Reading a nanobody interface on a Saccharopolyspora GAF domain

The target is a GAF domain-containing protein from Saccharopolyspora, and the sequence shown may be just one domain of it. The binder is a nanobody (VHH) of 122 residues.

Target sequence: MAAVVDCSALLRAAAPEAASAGVVVVTGGEPDLRCCTDRRARQLDLVQFLLGSGPCVEAARGCTARANTTEIRTHWPDFALCARTLHVHSFLCAPLLLDDEVVATLDLYGDRSYAFDRIDEHRMAGLAGAATAALRRGAAPLAPPRRRRTLR

Starting nanobody: QVQLVETGGGLVQAGGSLRLSCAASGNVDSDTTMGWYRQAPGKQRELVAAIRNTDGIFYADSVQGRFTISRDNAKNAVYLQMNSLTPEDTAVYFCNARLHNGRIFAPKYGYWGQGTQVTVSS

Structure prediction before any mutation:
């Protein structure tokens, strides 16, 4: 078997601005926390999907979400209650695409406000591409998204 | 509408255990996220544990390994088994339900119980 690249190590090398980072596969009916640099990233990724609230949820819908503490309190007040106790002050979450479908999210969490101001769209596309490539090399293949969610 | 009733709070010595129960009235389904929050005097409310299904369970770091959340969909109930309690666990514990209305990633509503007091003496 070819050597499997550790997604956690890749995230730390590619995005040193992030105190914590994660990748969540969203193609099944449940989020799959595929890669986390630490327990804080795992907790942040999990809680957003459990609450249905947060920048990672917006990324799962296909929208890059960039926020600091003030925006989190305004846009995702339930998530803000959780993020405070985990000492996270900035957020950058982006969709990972395969064949124009969201298959995962890349989630970056910062210890300070504005930690991700130097990550422009070009660098973000590079990070997303690297994370997608690492997922393809992993042991578990990506599945296409299920049919669109019913509106209610 | 969903109504939530917590039971099982009380006074316990440090090192002891309590089991909290939360019964929901109304229609909650397997897609509903059920959770326990707590609020100590003078502090902000915090999420303690949440459950959607057997693979979707969250614990705050301060309770990981000591508390266990579980649910019984047939009874519309969620439970919090609290072991190895310390005085820092003293708080009012609130049950919460978040309905997803068939959407995993975009819930619309949350419902709260009245809370149950847990007091852990030294």
């Amino acid at each position: 078997m070819a050597a499997v690249v550790d997604c956690s190590a890749l995230l730390r090398a590619a995005a040193p601005e992030a105190a914590s980072a994660g990748v969540v596969v969203v193609t099944g009916g449940e989020p799959d926390l595929r890669c986390c640099t630490d327990r804080r990233a795992r907790q942040l990724d999990l809680v957003q999907f459990l609450l249905g609230s947060g920048p990672c949820v917006e990324a799962a819908r296909g929208c890059t979400a960039r926020a600091n503490t003030t925006e989190i309190r305004t846009h995702w007040p339930d998530f803000a209650l959780c993020a405070r106790t985990l000492h996270v002050h900035s957020f950058l979450c982006a969709p990972l695409l395969l064949d124009d479908e969201v298959v995962a999210t890349l989630d970056l969490y910062g210890d300070r406000s504005y930690a991700f101001d130097r990550i422009d769209e070009h660098r973000m596309a590079g990070l997303a591409g690297a994370a997608t490539a690492a997922l393809r090399r992993g042991a578990a293949p990506l599945a296409p998204p299920r049919r669109r969610r019913t509106l209610r | 509408q969903v109504q939530l009733v917590e039971t099982g709070g009380g006074l316990v010595q440090a090192g002891g255990s309590l089991r909290l129960s939360c019964a929901a009235s109304g229609n909650v389904d397997s897609d509903t996220t059920m959770g326990w929050y707590r609020q100590a005097p003078g502090k902000q409310r915090e999420l303690v544990a949440a459950i959607r299904n057997t693979d979707g369970i969250f614990y705050a770091d301060s309770v990981q390994g000591r508390f266990t959340i579980s649910r019984d969909n047939a009874k519309n109930a969620v439970y919090l088994q609290m072991n190895s309690l310390t005085p820092e666990d003293t708080a009012v514990y609130f049950c919460n339900a978040r309905l997803h209305n068939g959407r995993i990633f975009a819930p619309k509503y949350g419902y709260w119980g009245q809370g149950t007091q847990v007091t852990v003496s030294s």

The site takes in a helical stretch of the target from R39 to L51, nearby helical residues such as R61 and D78, and loop residues around G29. The starting nanobody meets it with its three binding loops, CDR1 to CDR3, and part of its framework. Numbering runs sequentially along each chain and follows no antibody scheme.

All structures and outcomes here come from model predictions, and none from experiment. Each mutant is made from, and compared with, the best nanobody so far, called the incumbent.

What does T33F, in CDR1, do?

Result: It is predicted to impair binding. The binder's T33 rests against target L50, whereas the phenylalanine mutant cannot be placed on the target with confidence. A ring may be too bulky here. The starting design remains the incumbent.

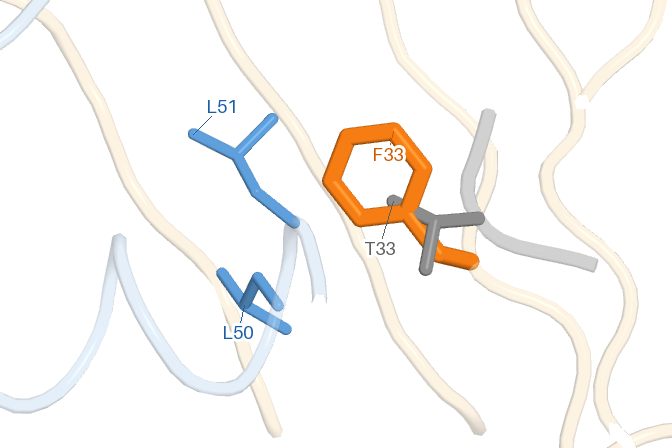
T33F near target L50 and L51, with the old side chain in gray, the new one in orange and target residues in blue. Throughout, dashed lines are the polar contacts of just the one model drawn; some don't hold up in repeat predictions, and the text doesn't count them.

How does T33I fare at the same position?

Result: Affinity is expected to fall, and T33 stays. The contact with target L50 again gives way to an uncertain pose. Isoleucine branches like threonine but is larger and has no hydroxyl, so small size, polarity or both may matter.

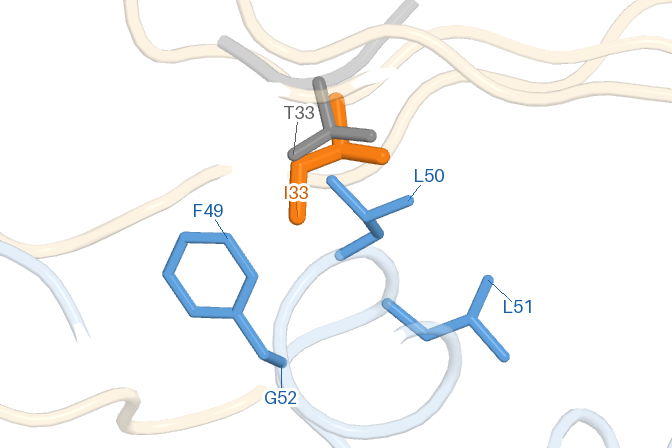
T33I beside target F49, L50, L51 and G52.

What happens with F58K, in CDR2?

Result: This mutation is predicted to impair binding and is dropped. The binder's F58 lies against target Q43 and V47, and no reliable pose emerges with lysine. A flexible, charged chain is probably a poor substitute for a flat ring on this helix face.

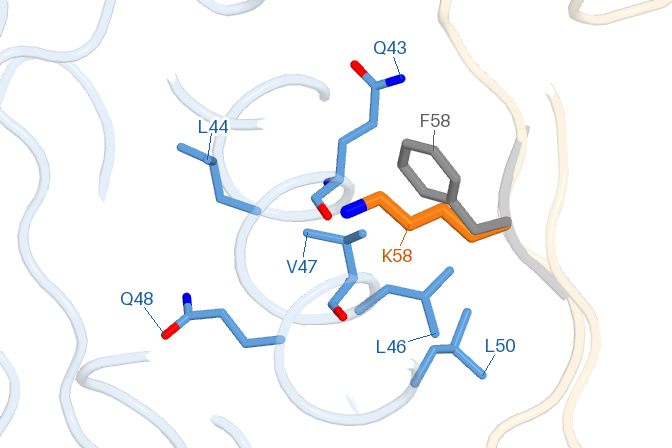
F58K, laid onto the earlier design's pose, near target Q43, L46, V47 and L50.

What follows from combining R52P in CDR2 with G102R and I104F in CDR3?

Result: The trio is expected to reduce affinity, so the incumbent stands. Beforehand, the binder's R52 grazes target F49 and L50, G102 has no stable contact, and I104 sits against target G29. The mutant's placement is uncertain. Adding proline or removing glycine can reshape a loop, but no single mutation can be blamed.

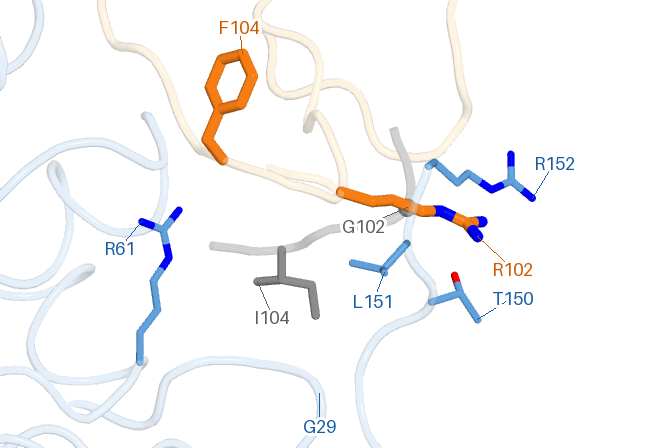
I104F and G102R, laid onto the earlier design's pose, with target G29, R61 and T150 to R152.

What is the effect of I104T alone?

Result: A large improvement in binding is predicted, and this mutant becomes the incumbent. Isoleucine lay against target G29, while threonine only brushes target V57 and R61. The binder's neighboring F105 now reaches G29 instead. A smaller, more polar residue at 104 may let the loop settle and seat that ring.

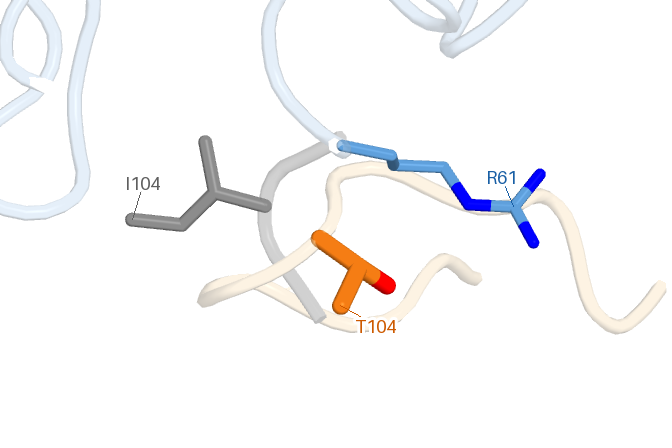
I104T near target R61, with the old binder laid onto the new pose.

How does T104Y compare?

Result: Tyrosine is predicted to impair binding, and T104 is kept. In place of threonine's light touch on target V57 and R61, it presses against target G29, E30 and P31. The binder's F105 also uses G29 and E30, so the rings may compete. Touching more of the target is not necessarily a gain.

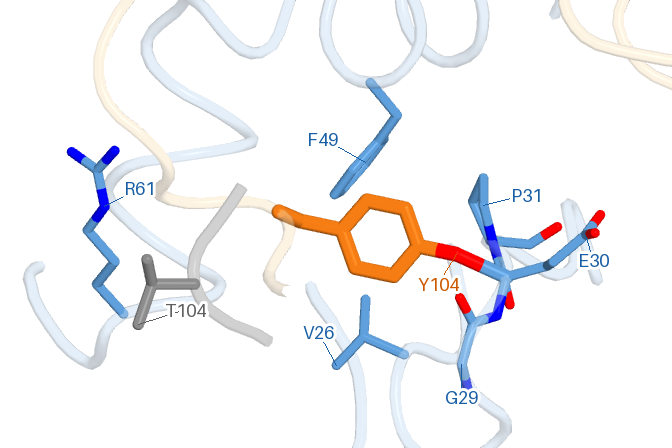
T104Y among target V26, G29, E30, P31, F49 and R61.

What about T33N, G56D and R98G together, one in each binding loop?

Result: Expected affinity drops sharply, and none is retained. In the incumbent, T33 lies against target L50 and hydrogen-bonds to its backbone, while G56 only skims that leucine. The binder's R98 leans on target L51 and D78 and forms a salt bridge with the latter. The mutant has no dependable pose. Losing the hydrogen bond or the salt bridge could be responsible, but this mutant cannot separate them.

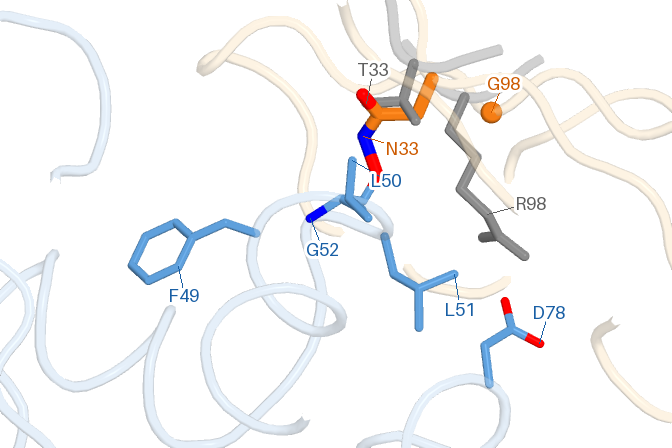
T33N and R98G with target F49 to G52 and D78.

How does the nanobody respond to F58Y, G102M and F105L?

Result: The set is predicted to impair binding and is not adopted. At binder position 58, tyrosine keeps target Q43 and V47 but loses L46. G102 barely met target G29, whereas methionine reaches target P31 and F49. Leucine at 105 leaves the ring's site on target V26, G29, E30 and F49 for V57 and R61. Giving up that site is a plausible cost, though it is not tested alone here.

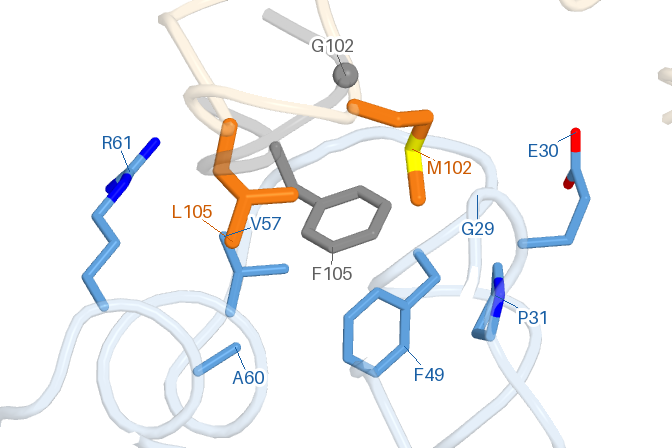
F105L and G102M with target G29, E30, P31, F49, V57 and R61.

What does R103K, in CDR3, do?

Result: Predicted binding is essentially unchanged, and the incumbent stays. Neither arginine nor lysine holds a lasting contact with the target, and the charge is preserved. A new contact between the binder's framework Q44 and target L81 brings no evident benefit.

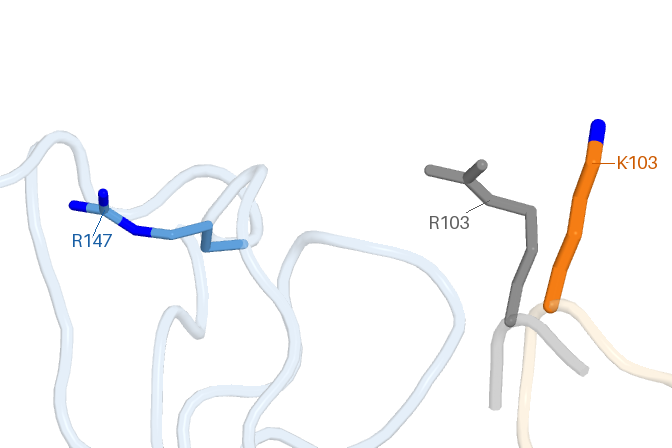
R103K shown with target R147.

What happens when G56D is made by itself?

Result: Little change in affinity is expected, so G56 remains. Glycine skimmed target L50. Aspartate rests on target L46 but brings its negative charge close to target E30, and the two effects may cancel. This points to T33N, R98G or the combination as the source of the earlier steep predicted loss.

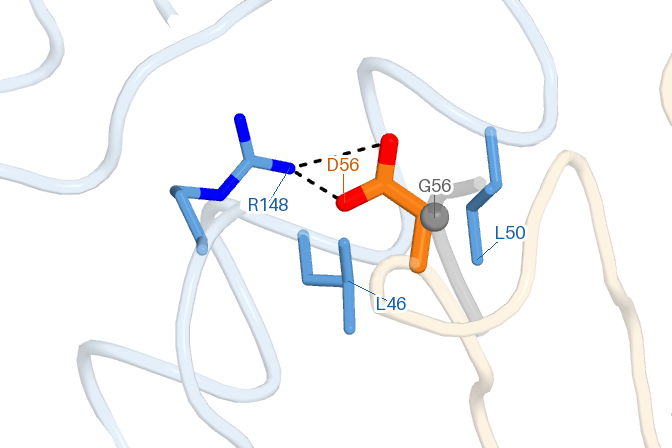
G56D with target L46, L50 and R148.

How does F105Y fare?

Result: The added hydroxyl is predicted to impair binding, and phenylalanine is kept. Tyrosine still meets target V26, G29 and F49 but loses E30, while the binder's P107 gains a contact with target G52. A polar tip may sit less comfortably on this largely nonpolar patch, though the small shift in contacts does not settle the matter.

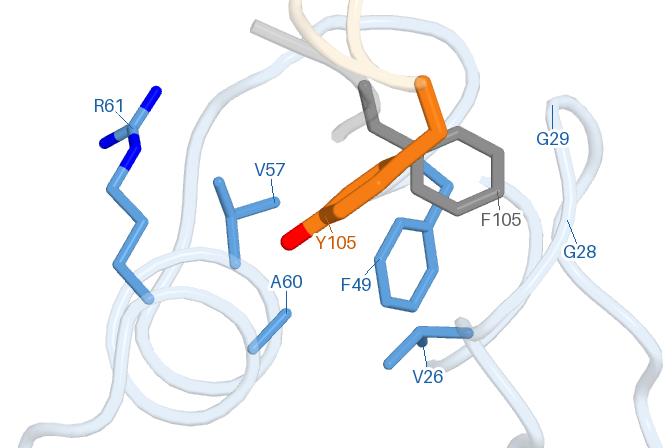
F105Y near target V26, G29, F49 and R61, with the old binder laid onto the new pose.

And F105M?

Result: Methionine is expected to reduce affinity, leaving the incumbent in place. Of the ring's partners, target V26, G29, E30 and F49, it keeps only F49. Hydrophobicity alone seems insufficient, and a broad, rigid ring probably spans the patch better.

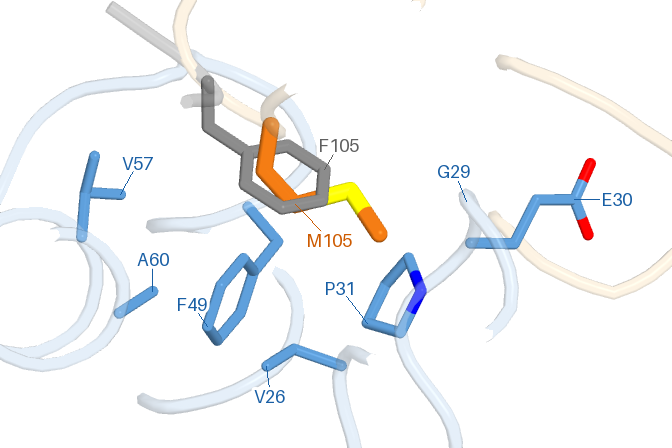
F105M among target V26, G29, E30, P31 and F49.

What is the effect of H100L, in CDR3?

Result: It is predicted to improve binding and joins I104T in the incumbent. Histidine hardly reached target F49 and L50, whereas leucine settles against target L51 and G52. The binder's framework L47 also comes to rest on L51, and its R98 gains a hydrogen bond to the L51 backbone. A nonpolar side chain likely helps the nanobody close around this exposed leucine.

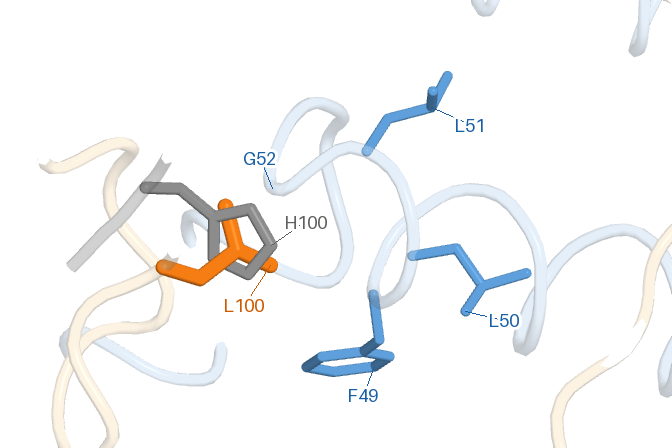
H100L beside target F49, L50, L51 and G52.

What comes of T54S, G56M and F58Y, all in CDR2?

Result: Together they are expected to enhance affinity, and all three are carried forward. Binder position 54 has no regular contact before or after. Glycine at 56 only brushed target L46 and L50, but methionine lies against both and against target P31. Tyrosine at 58 keeps target Q43 and V47 and trades C82 for L46. A salt bridge from the binder's R52 to target E30 is lost. Methionine covering a nonpolar patch is an attractive explanation, but the credit belongs to the set.

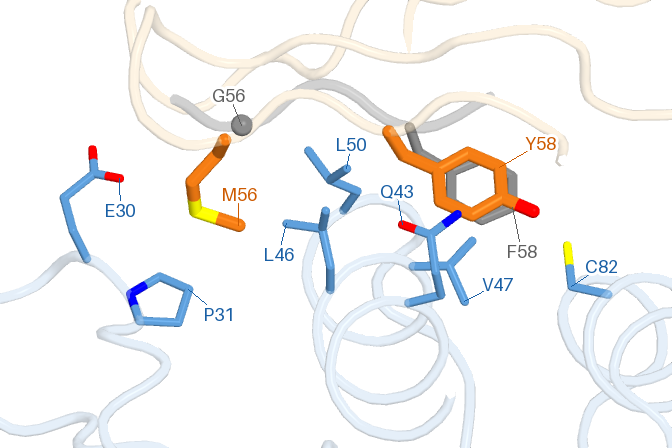
F58Y and G56M with target P31, Q43, L46, V47, L50 and C82.

What do R52N and N53S in CDR2 do when joined by F105Y?

Result: Binding is predicted to stay about level, and the incumbent is retained. The binder's R52 only grazed target E30, P31, F49 and L50, while asparagine there hydrogen-bonds to E30 and rests on L50. Serine at 53 gives up N53's own bond to E30, so that bond effectively moves one residue over. Tyrosine at 105 keeps target P31 and F49 and exchanges V26 for V57 and A60, and the binder's M56 loses target L50. The earlier cost of F105Y may be offset here, or may depend on its surroundings.

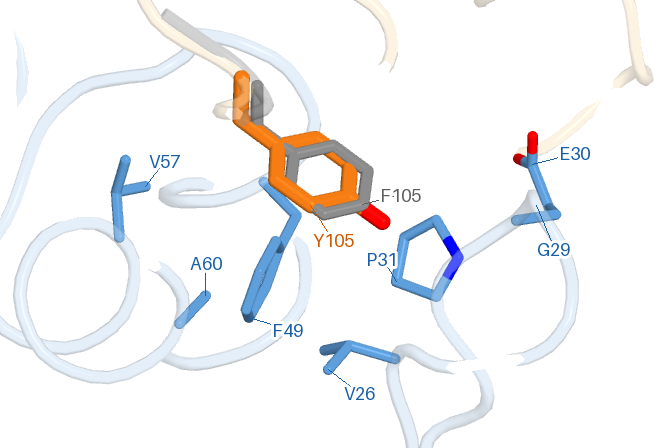
F105Y with target V26, P31, F49, V57 and A60.

How does A106Q, in CDR3, compare?

Result: No real shift in affinity is expected, so alanine stays. It barely reaches target R61, and the longer glutamine lies against it. The added contact may be too exposed to count for much.

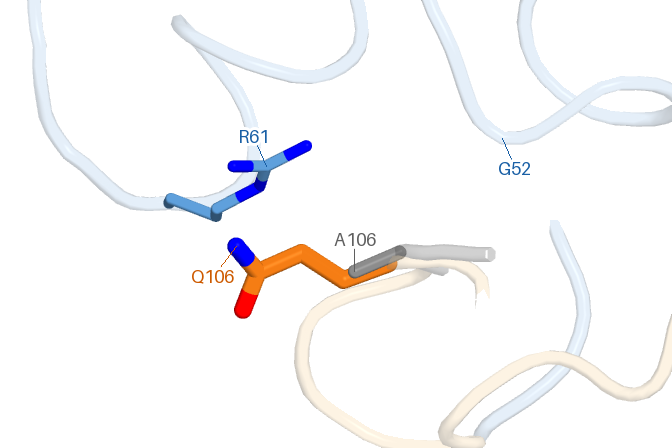
A106Q near target G52 and R61.

What happens if Y58F restores the original ring?

Result: The prediction for binding hardly moves, and Y58 is kept. Both rings cover target Q43, L46 and V47, so the hydroxyl appears dispensable. F58Y therefore probably contributed little to the CDR2 gain, leaving G56M as the likelier source, although it is never separated from T54S.

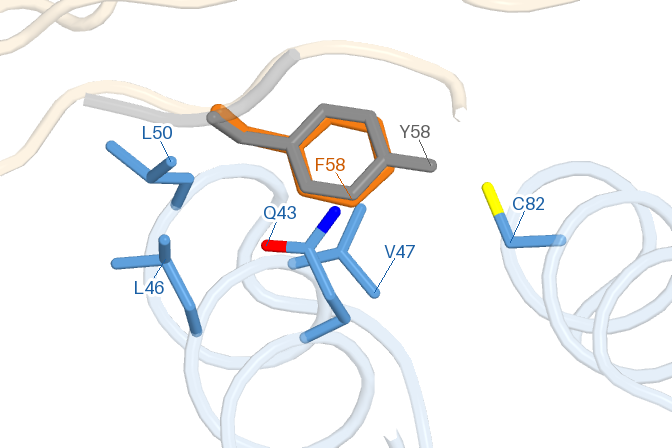
Y58F with target Q43, L46, V47, L50 and C82.

What does S30V, in CDR1, do?

Result: It is predicted to be about neutral for binding and is not taken up. Neither serine nor valine engages the target consistently, so the extra nonpolar surface seems to have nothing to cover.

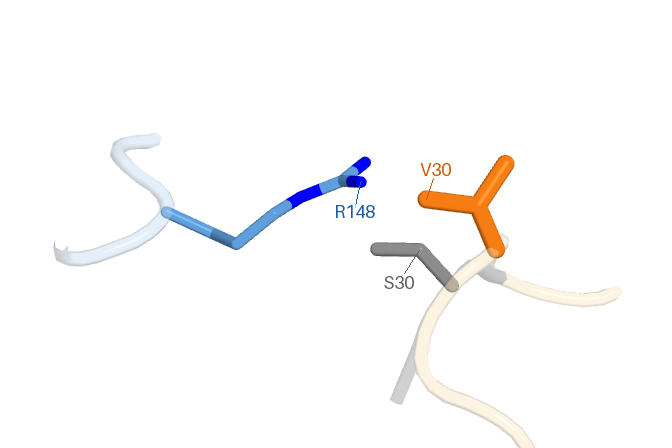
S30V shown with target R148.

The best design overall carries T54S, G56M, F58Y, H100L and I104T. It is predicted to bind far better than the starting nanobody, and its interface is modelled with confidence.

Final nanobody: QVQLVETGGGLVQAGGSLRLSCAASGNVDSDTTMGWYRQAPGKQRELVAAIRNSDMIYYADSVQGRFTISRDNAKNAVYLQMNSLTPEDTAVYFCNARLLNGRTFAPKYGYWGQGTQVTVSS

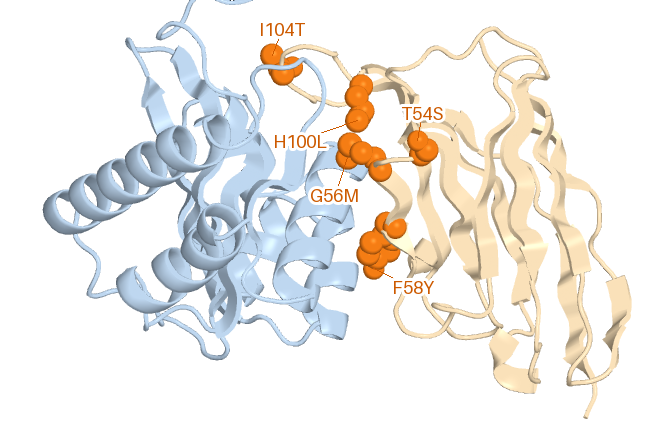
The whole final complex, with the target in pale blue, the binder in pale orange and side chains that differ from the start as orange spheres.

For this target, the predictions favor nonpolar cover along the helix ending at L51. That means an aromatic ring at binder position 58, either phenylalanine or tyrosine, against target Q43, L46 and V47, and leucine at 100 against target L51 and G52, supported by the binder's L47 and P107. Methionine at 56, over target P31, L46 and L50, probably helps too. In CDR3, they favor phenylalanine at 105 on target V26, P31 and F49, next to a small threonine at 104 whose backbone hydrogen-bonds to target R61.

Polar anchors complete the modelled interface. The binder's T33 and R98 hydrogen-bond to the backbone of target L50 and L51, respectively, and R98 also pairs with target D78. The binder's D61 forms a salt bridge with target R39, its Y59 makes a backbone hydrogen bond with target Q43, and its N53 bonds to target E30. Of these anchors, only T33 is tested alone.

The predictions argue against larger hydrophobic residues at binder position 33, lysine at 58, bulk at 104 and nonaromatic replacements at 105, and they suggest caution with tyrosine at 105 or removal of R98. The mutations tried at 30, 103 and 106 make little predicted difference.